# Reviewing an antibody Fv against a Euryarchaeota HD domain-containing protein

This site on an HD domain-containing protein from Euryarchaeota mixes acidic and basic side chains with small nonpolar patches and a glycine-rich loop. A binder must replace the water it strips from polar groups while negotiating both kinds of charge. All structures and outcomes here are model predictions, and experiments might show otherwise.

Target: MQNEIDAMLEHVRTVLQGSGAHGFDHTLRVVRLSEEIGAREGADMDILIPAALFHDIARPLEERTGALHEEEGARMAEAYLRSIGYPEDRIAAIAHAVRAHRYSTGIDPATLEARVLSDADKLDAMGAVGIARTFMQAGERGGGIPDAVDHIRAKLLNLKDLMYTKTAREIAAKRHALLVAFLAALEEECVPAQ

Starting Fv: VH: EVQLVESGGGLVQPGGSLRLSCAASGFTFSEYQMNWVRQAPGKGLEWVGQIGSYSQGGTTHYAESVKGRFTISRDDSKNSLYLQMNSLKTEDTAVYYCARFGIFNDPSRNYWGQGTTVTVSS VL: DIVMTQTPLSLSVTPGQPASISCKSSQSLLDDFDDIVLNWVLQKPGQSPQRLIYEAKNLDSGVPDRFSGSGSGTDFTLKISRVEAEDVGVYYCMQTYSYVTFGQGTKLEIK

Predicted starting complex, target first:
């Protein structure tokens, strides 16, 4: 089982090589959050960890073709897992979690593992990493500090209310508090607009 | 409420120059990047260019069709956006809109003026 | 430069019937937070453009619920479930992911 996880990790690393903000480093942070939440919530790690590893694997394909990464990611996960003989009932659960991981798609996560993955993915948009990701994107798109601040207020401050699991809500409360403190400090440090 | 009001349109000969203004109110103008968009008669919307906020250093970016001929500027003390148009061509004939667009596309970010008409004709 | 391609360029609809407009982008419009940086803008005859939909699917304030938006990645759709006389105008898809680009526009008419 650990050898299979290590092989999946290396496979995903190779596919995501050179990807931007949803690259392999994002995948590793989501895996780490999933491990923490899943352990405390009693998730099946043989479902959850593969789902976290594969959840963004189709991002490069989406960039090239416009295919939805959650649908194509589920298909790619199924193909890989069948090729190594993974249990079929677990493959189905992994595919569901990948397909349902985005909270905005309207696909309701039906399992604990899908809920944990969705929570972990949202948590990576919060806290110190979320602040860094927001400012990096604002800069890439020709924006600045006010654009990033507006995004944090309009979107990131609401994520704590979208968590499924108790463990994720606890982590989100801490990350939310950091977002609030950061915005307050930033307002104090910035020159008032005239 | 956010308001954007363009002015300075008119008739000008090819090769001439014209300066458009946009008066902004209802928001802290210096904090936001601003855009010019134009629409030739019977044609679709075409982005002209953008100027960054005060904290972005007021950097500009232009559509290829106007690069080198048009200059966007702003005066934050007057809440005003400007478009200097030089070496005008007949294809520059359009209604010119001042606009504020958000880069993250959230609900509070898209405002358009009423437009001012520029006619480039011999 | 991100190219936005709309189809159809013209649409004539009997009142009360549905309408559908497609928009394709030359690259993904998903940002780092999985938000779709795509707007739908309506320009009614004699008026300034106004946004109807942001983030591909969210209605702006005051937009009737007969309008809906969908899509992800590079393929987007605006739908009107029952076209009314007030819906006449030119519809544009608009990306703000990298500067700004508009589709060619779709003229909606009542027949």

Numbering is sequential along each chain. Binder residues are labelled heavy or light; all others are the target's. Each round is compared with the parent sequence, the best design so far.

## Round 1: light L to F at position 30, F to W at 33, D to N at 34

Predicted binding is weaker. In the parent sequence, light F33 nestles among A125, R133, T134, H151 and L156, and light D34 pairs with R59. Added bulk or lost charge could be responsible, but the variant cannot be placed reliably.

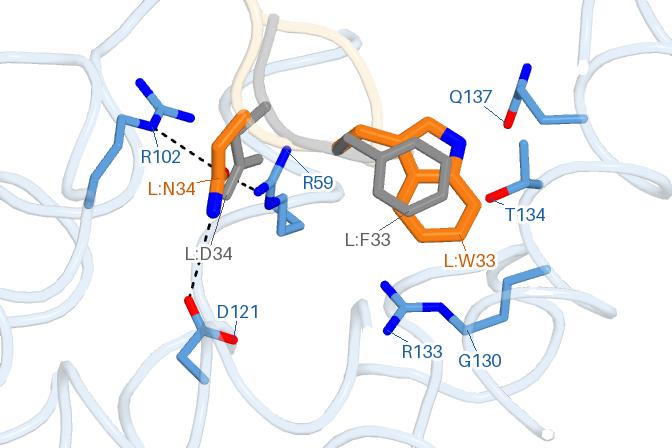
Light F33W and D34N near R59 and R133, with old side chains gray, new ones orange and target residues blue. In every panel, a dashed line is a polar contact in that particular model; the text goes by what most predictions agree on, which may be fewer bonds.

## Round 2: heavy R to E at position 109; light Y to L at 97, Y to G at 99

Predicted binding is essentially unchanged, and the parent sequence stays. The charge reversal turns a salt bridge with D150 into a like-charge encounter, perhaps offset by a new hydrogen bond from heavy Y32 to D150. Light 97 loses its backbone bond to R141.

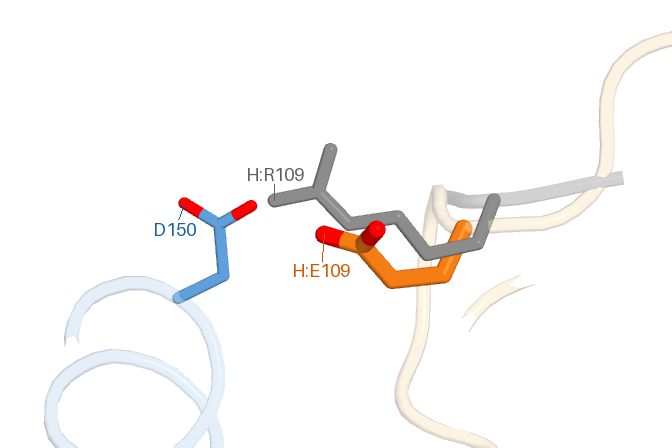
Heavy R109E beside D150.

## Round 3: heavy I to R at position 103; light S to K at 28

The variant comes out far behind in the prediction. Heavy I103 lies against A138, R141 and D147, whereas light S28 only grazes E62. Arginine might crowd or repel R141, though the new pose is uncertain.

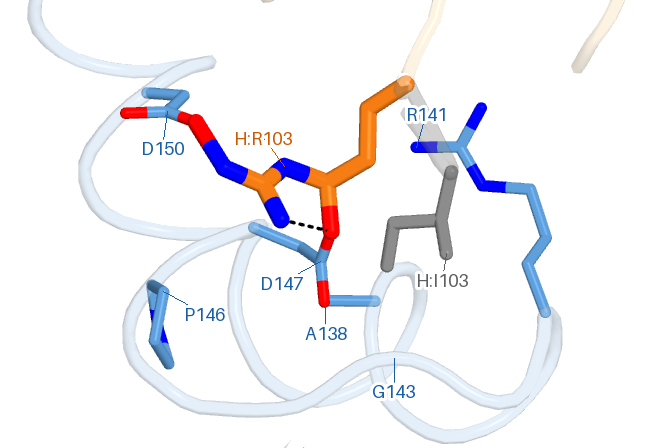
Heavy I103R among A138, R141 and D147.

## Round 4: heavy E to W at position 31; light D to N at 32, D to S at 34

Predicted binding is greatly reduced. The light mutations remove the acids that pair with R133 and R59, a plausible cost. Without a dependable pose, this cannot be separated from enlarging heavy 31 beside P146.

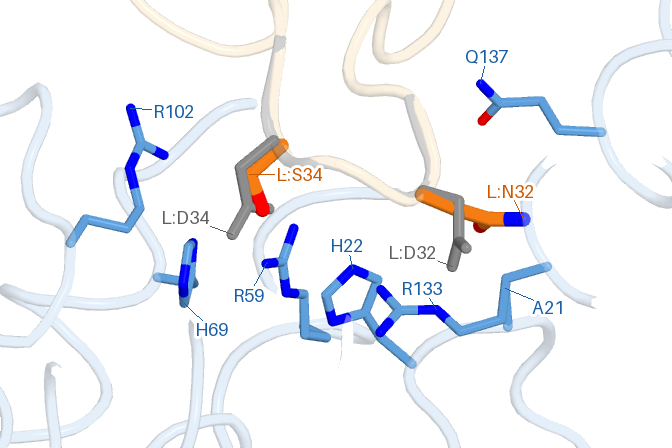
Light D32N and D34S near R133 and R59, with the variant laid onto the earlier pose.

## Round 5: heavy E to Y at position 31; light D to Q at 31, K to I at 57

The predicted effect is negative. Glutamine cannot keep light D31's salt bridge to R141, nor can isoleucine replace light K57's hydrogen bond to the S104 backbone. Either loss may matter; the new contacts are unresolved.

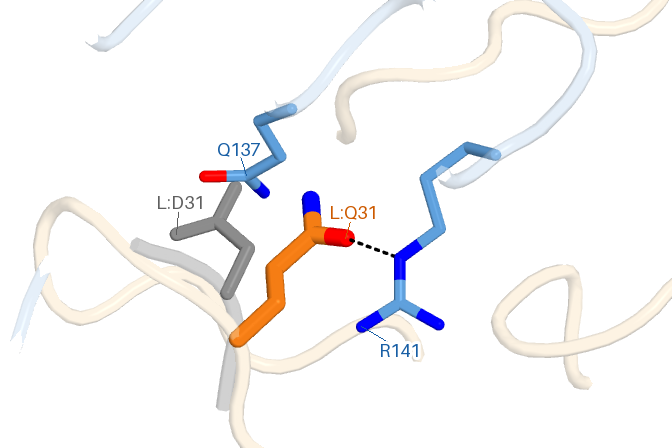
Light D31Q beside Q137 and R141.

## Round 6: light L to H at position 30, D to E at 32, F to H at 33

This combination is predicted to bind far worse. No trustworthy pose emerges, but histidine may be too polar for light F33's niche, and a longer acid may fit poorly between H22 and R133.

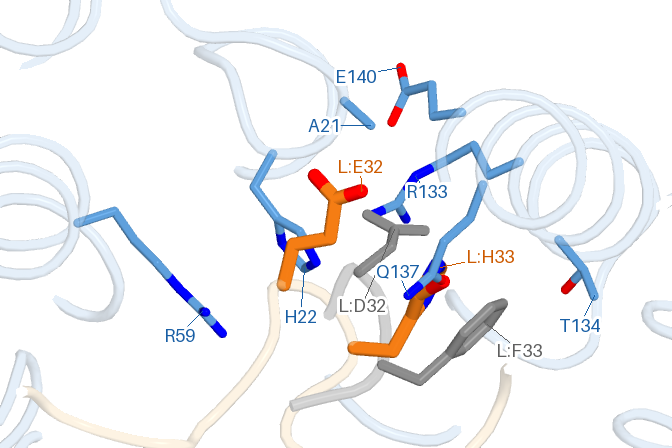
Light F33H and D32E near H22, R133 and T134.

## Round 7: heavy F to L at position 104; light F to R at 33

Predicted binding is much weaker. Both original rings touch H151, with heavy F104 also covering Q137, A138 and D147. Losing aromatic surface and adding positive charge near R133 are likely costs, although the variant's placement is unclear.

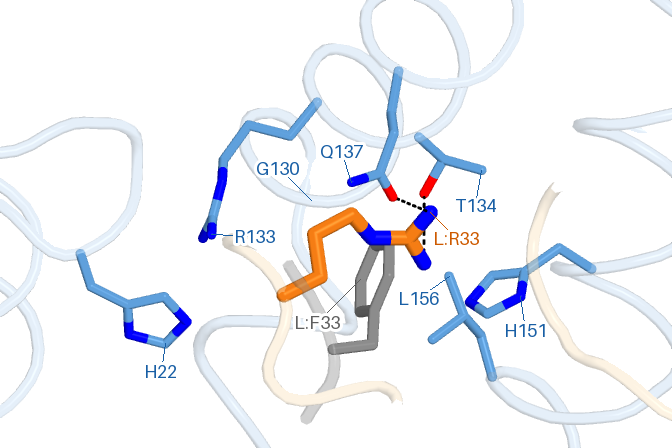
Light F33R among R133, H151 and L156.

## Round 8: heavy F to T at position 104; light D to Y at 34

The pair comes out behind in the prediction. Light Y34 trades the R59 salt bridge for hydrogen bonds to D56, H101 and D121, while heavy T104 retains only its contact with H151. The new bonds apparently cannot repay those losses.

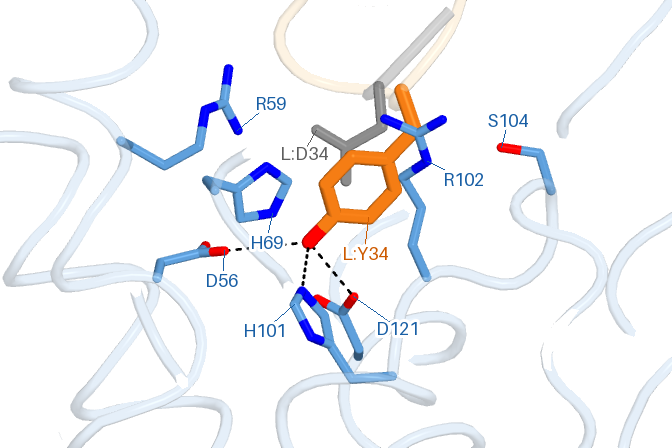
Light D34Y near D56, R59, H101 and D121.

## Round 9: heavy G to N at position 52, F to W at 104

Predicted binding is improved, and both mutations enter the parent sequence. Heavy W104 keeps the phenylalanine's partners and adds T134 and A148, suggesting that the larger ring better fills the space between helices. Heavy N52 meets G142 and heavy Q33 bonds to the R141 backbone, so the credit may be shared.

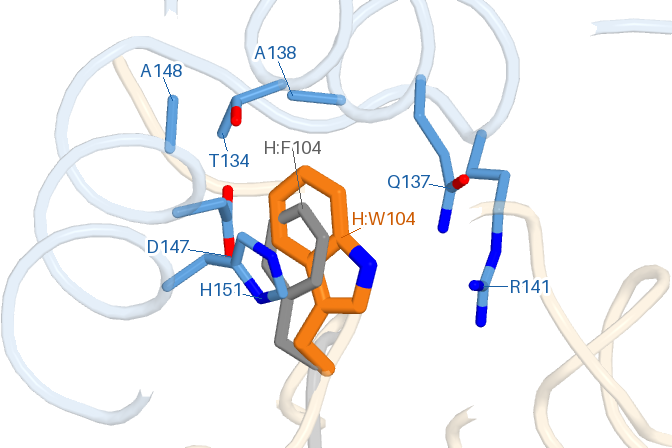
Heavy F104W among T134, A138, A148 and H151.

## Round 10: heavy Q to G at position 56, D to H at 106; light Y to L at 97

The predicted effect is positive, and all three carry forward. Heavy G56 largely gives up contact with G139 and G142, while heavy S53 gains a hydrogen bond to the G142 backbone, perhaps through a closer approach. Heavy H106 removes an acid beside D150, probably easing repulsion. Light 97 only skims R141 either way.

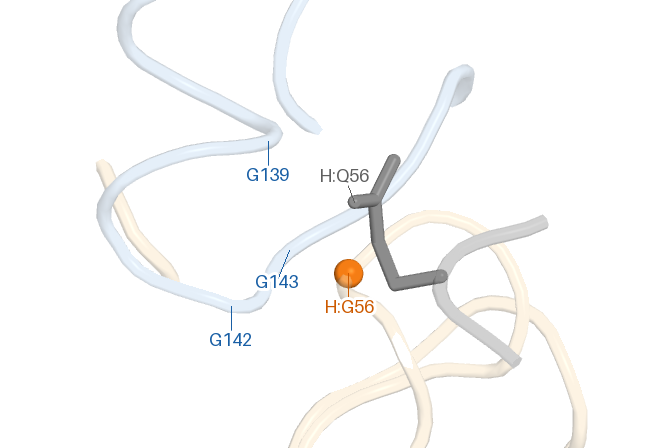
Heavy Q56G beside G139, G142 and G143.

## Round 11: heavy W to R at position 104; light D to K at 34

The variant is predicted to bind much worse. Heavy R104 touches only H151, abandoning the tryptophan's broad footprint. Light K34 switches salt bridges from R59 and R102 to D56 and D121, so finding new charge partners does not rescue this combination.

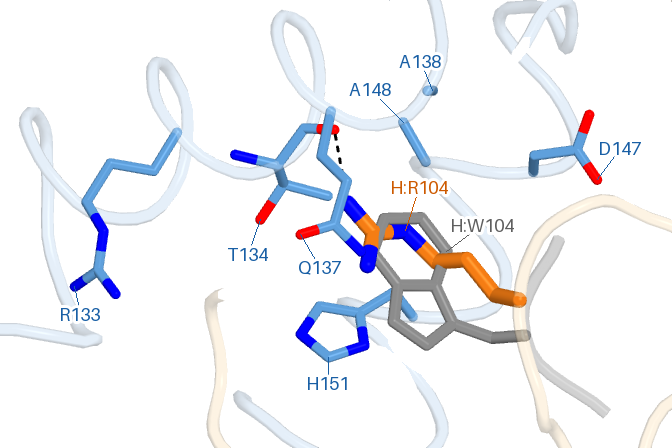
Heavy W104R near T134, D147 and H151.

## Round 12: heavy N to L at position 52, W to Y at 104; light D to F at 32

Predicted binding is sharply reduced. Heavy L52 still meets G142, and heavy Y104 bonds to Q137 and the T134 backbone but loses A138 and the hydrogen bond to H151. Light F32 lets go of A21 and H22. Either aromatic substitution could be costly.

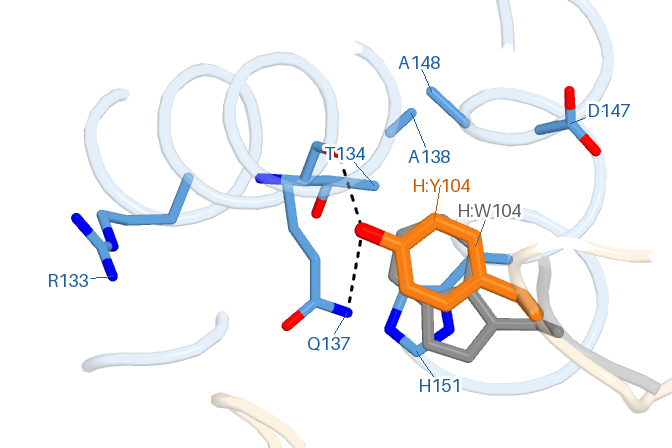
Heavy W104Y among T134, Q137, A138 and H151.

## Round 13: heavy N to Q at position 52; light D to E at 34

Lengthening both side chains has a negative predicted effect. Light E34 keeps the R59 salt bridge, loses that with R102 and approaches acidic D56. Heavy Q52 still touches G142, but neighbouring heavy S53 loses a hydrogen bond there. Reach appears to matter even when chemistry is conserved.

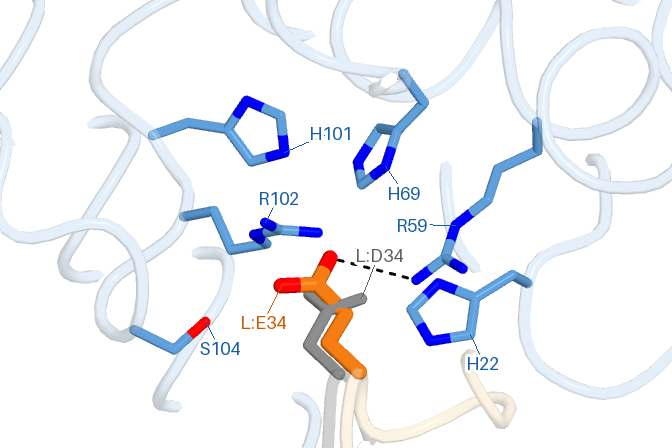
Light D34E near R59, H69 and R102.

## Round 14: heavy N to V at position 52, I to L at 103; light D to R at 35

These mutations come out far behind in the prediction. Light R35 forfeits the salt bridge to K155, heavy L103 loses a backbone bond to D147, and heavy E31 and S53 lose bonds to G144 and G142. The damage seems spread across both chains.

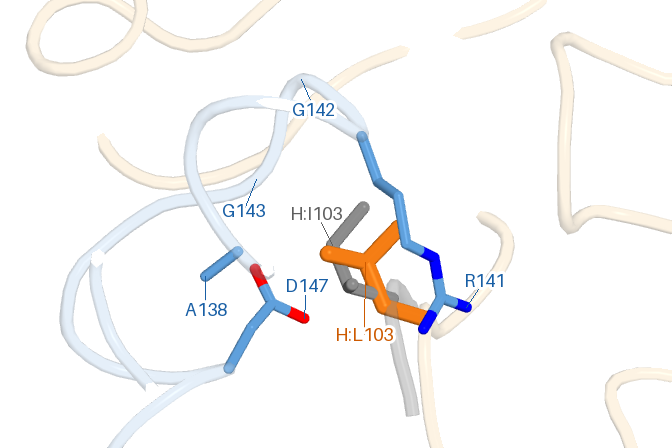
Heavy I103L among A138, R141 and D147.

## Round 15: heavy P to A at position 107, N to D at 110

Predicted binding is stronger, and both mutations are kept. Heavy A107 rests against D150 as proline does, and heavy 110 makes no lasting contact, so their own contacts do not explain the gain. The loop may settle differently: heavy H106 now bonds to H151 and touches K155, although light E55 loses its K155 salt bridge.

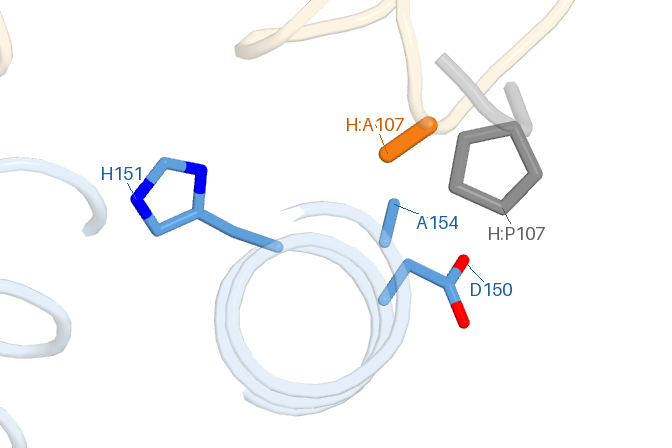
Heavy P107A near D150, H151 and A154.

## Round 16: heavy G to Q at position 56, I to D at 103

The predicted effect is strongly negative. Heavy D103 gives up contact with R141, G143 and D147 and puts an acid near D150, probably an expensive exchange. Heavy Q56 reaches G143 and G144, but heavy E31 and S53 lose hydrogen bonds to that loop.

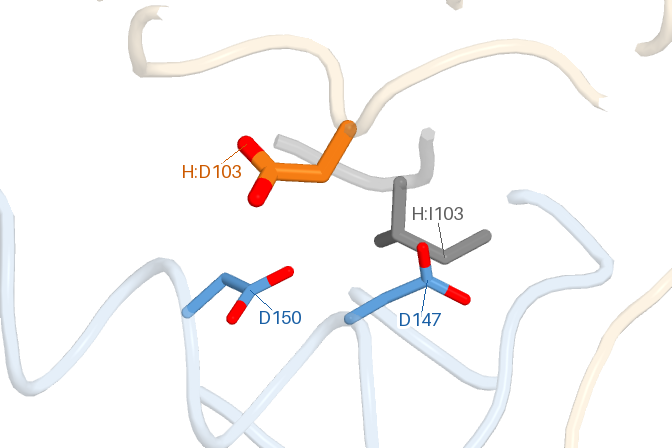
Heavy I103D near D147 and D150, with the old binder laid onto the new pose.

## Round 17: heavy E to Y at position 31; light D to S at 32

This variant is predicted to bind worse. Heavy Y31 exchanges bonds to the G144 and I145 backbones for contacts with V191 and A193. Light S32 keeps its backbone bonds and adds bonds to Q137, but loses A21. A looser hold on either loop could explain the result.

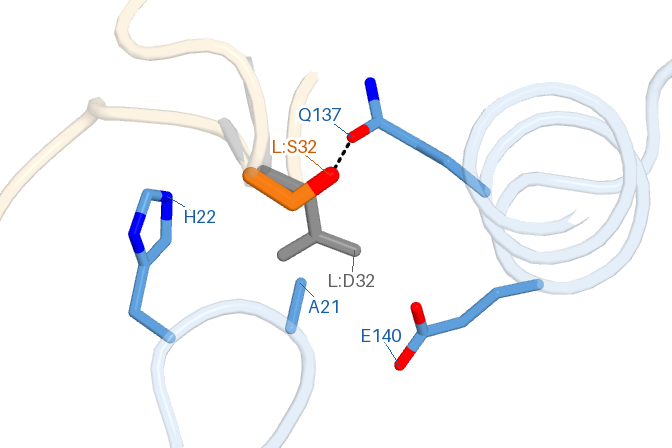
Light D32S near A21, H22 and Q137.

## The resulting design and what the target wants

The best design comes from round 15 and is predicted to bind far better than the start. It combines heavy N52, G56, W104, H106, A107 and D110 with light L97.

Final Fv: VH: EVQLVESGGGLVQPGGSLRLSCAASGFTFSEYQMNWVRQAPGKGLEWVGQINSYSGGGTTHYAESVKGRFTISRDDSKNSLYLQMNSLKTEDTAVYYCARFGIWNHASRDYWGQGTTVTVSS VL: DIVMTQTPLSLSVTPGQPASISCKSSQSLLDDFDDIVLNWVLQKPGQSPQRLIYEAKNLDSGVPDRFSGSGSGTDFTLKISRVEAEDVGVYYCMQTLSYVTFGQGTKLEIK

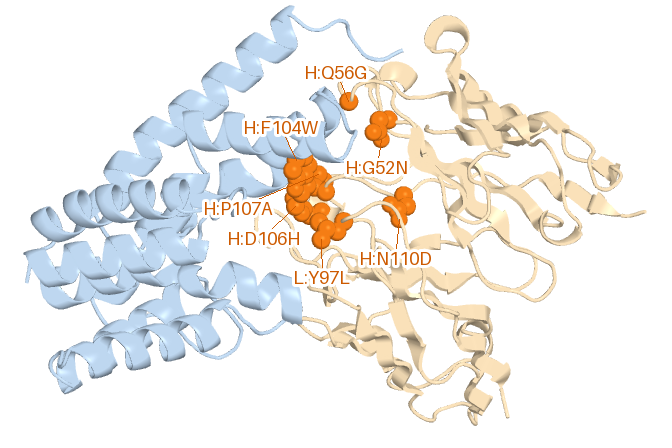
The final complex, with the target pale blue, the binder pale orange and side chains that differ from the start as orange spheres.

Every mutation comes with others, so preferences at single positions are inferences. The predictions favor a nonpolar centre: tryptophan at heavy 104 against T134, A138 and H151, isoleucine at heavy 103 along R141, and phenylalanine at light 33 beside L156.

Around it, they favor aspartates at light 31, 34 and 35, facing R141, R59 with R102, and K155 respectively, and another at light 32 beside H22. Heavy E31, N52 and S53 hold the glycine-rich loop, with glycine at heavy 56 apparently leaving room. They disfavor small or charged replacements in the centre, loss or lengthening of those aspartates, and acids at heavy 103 or 106 near D150.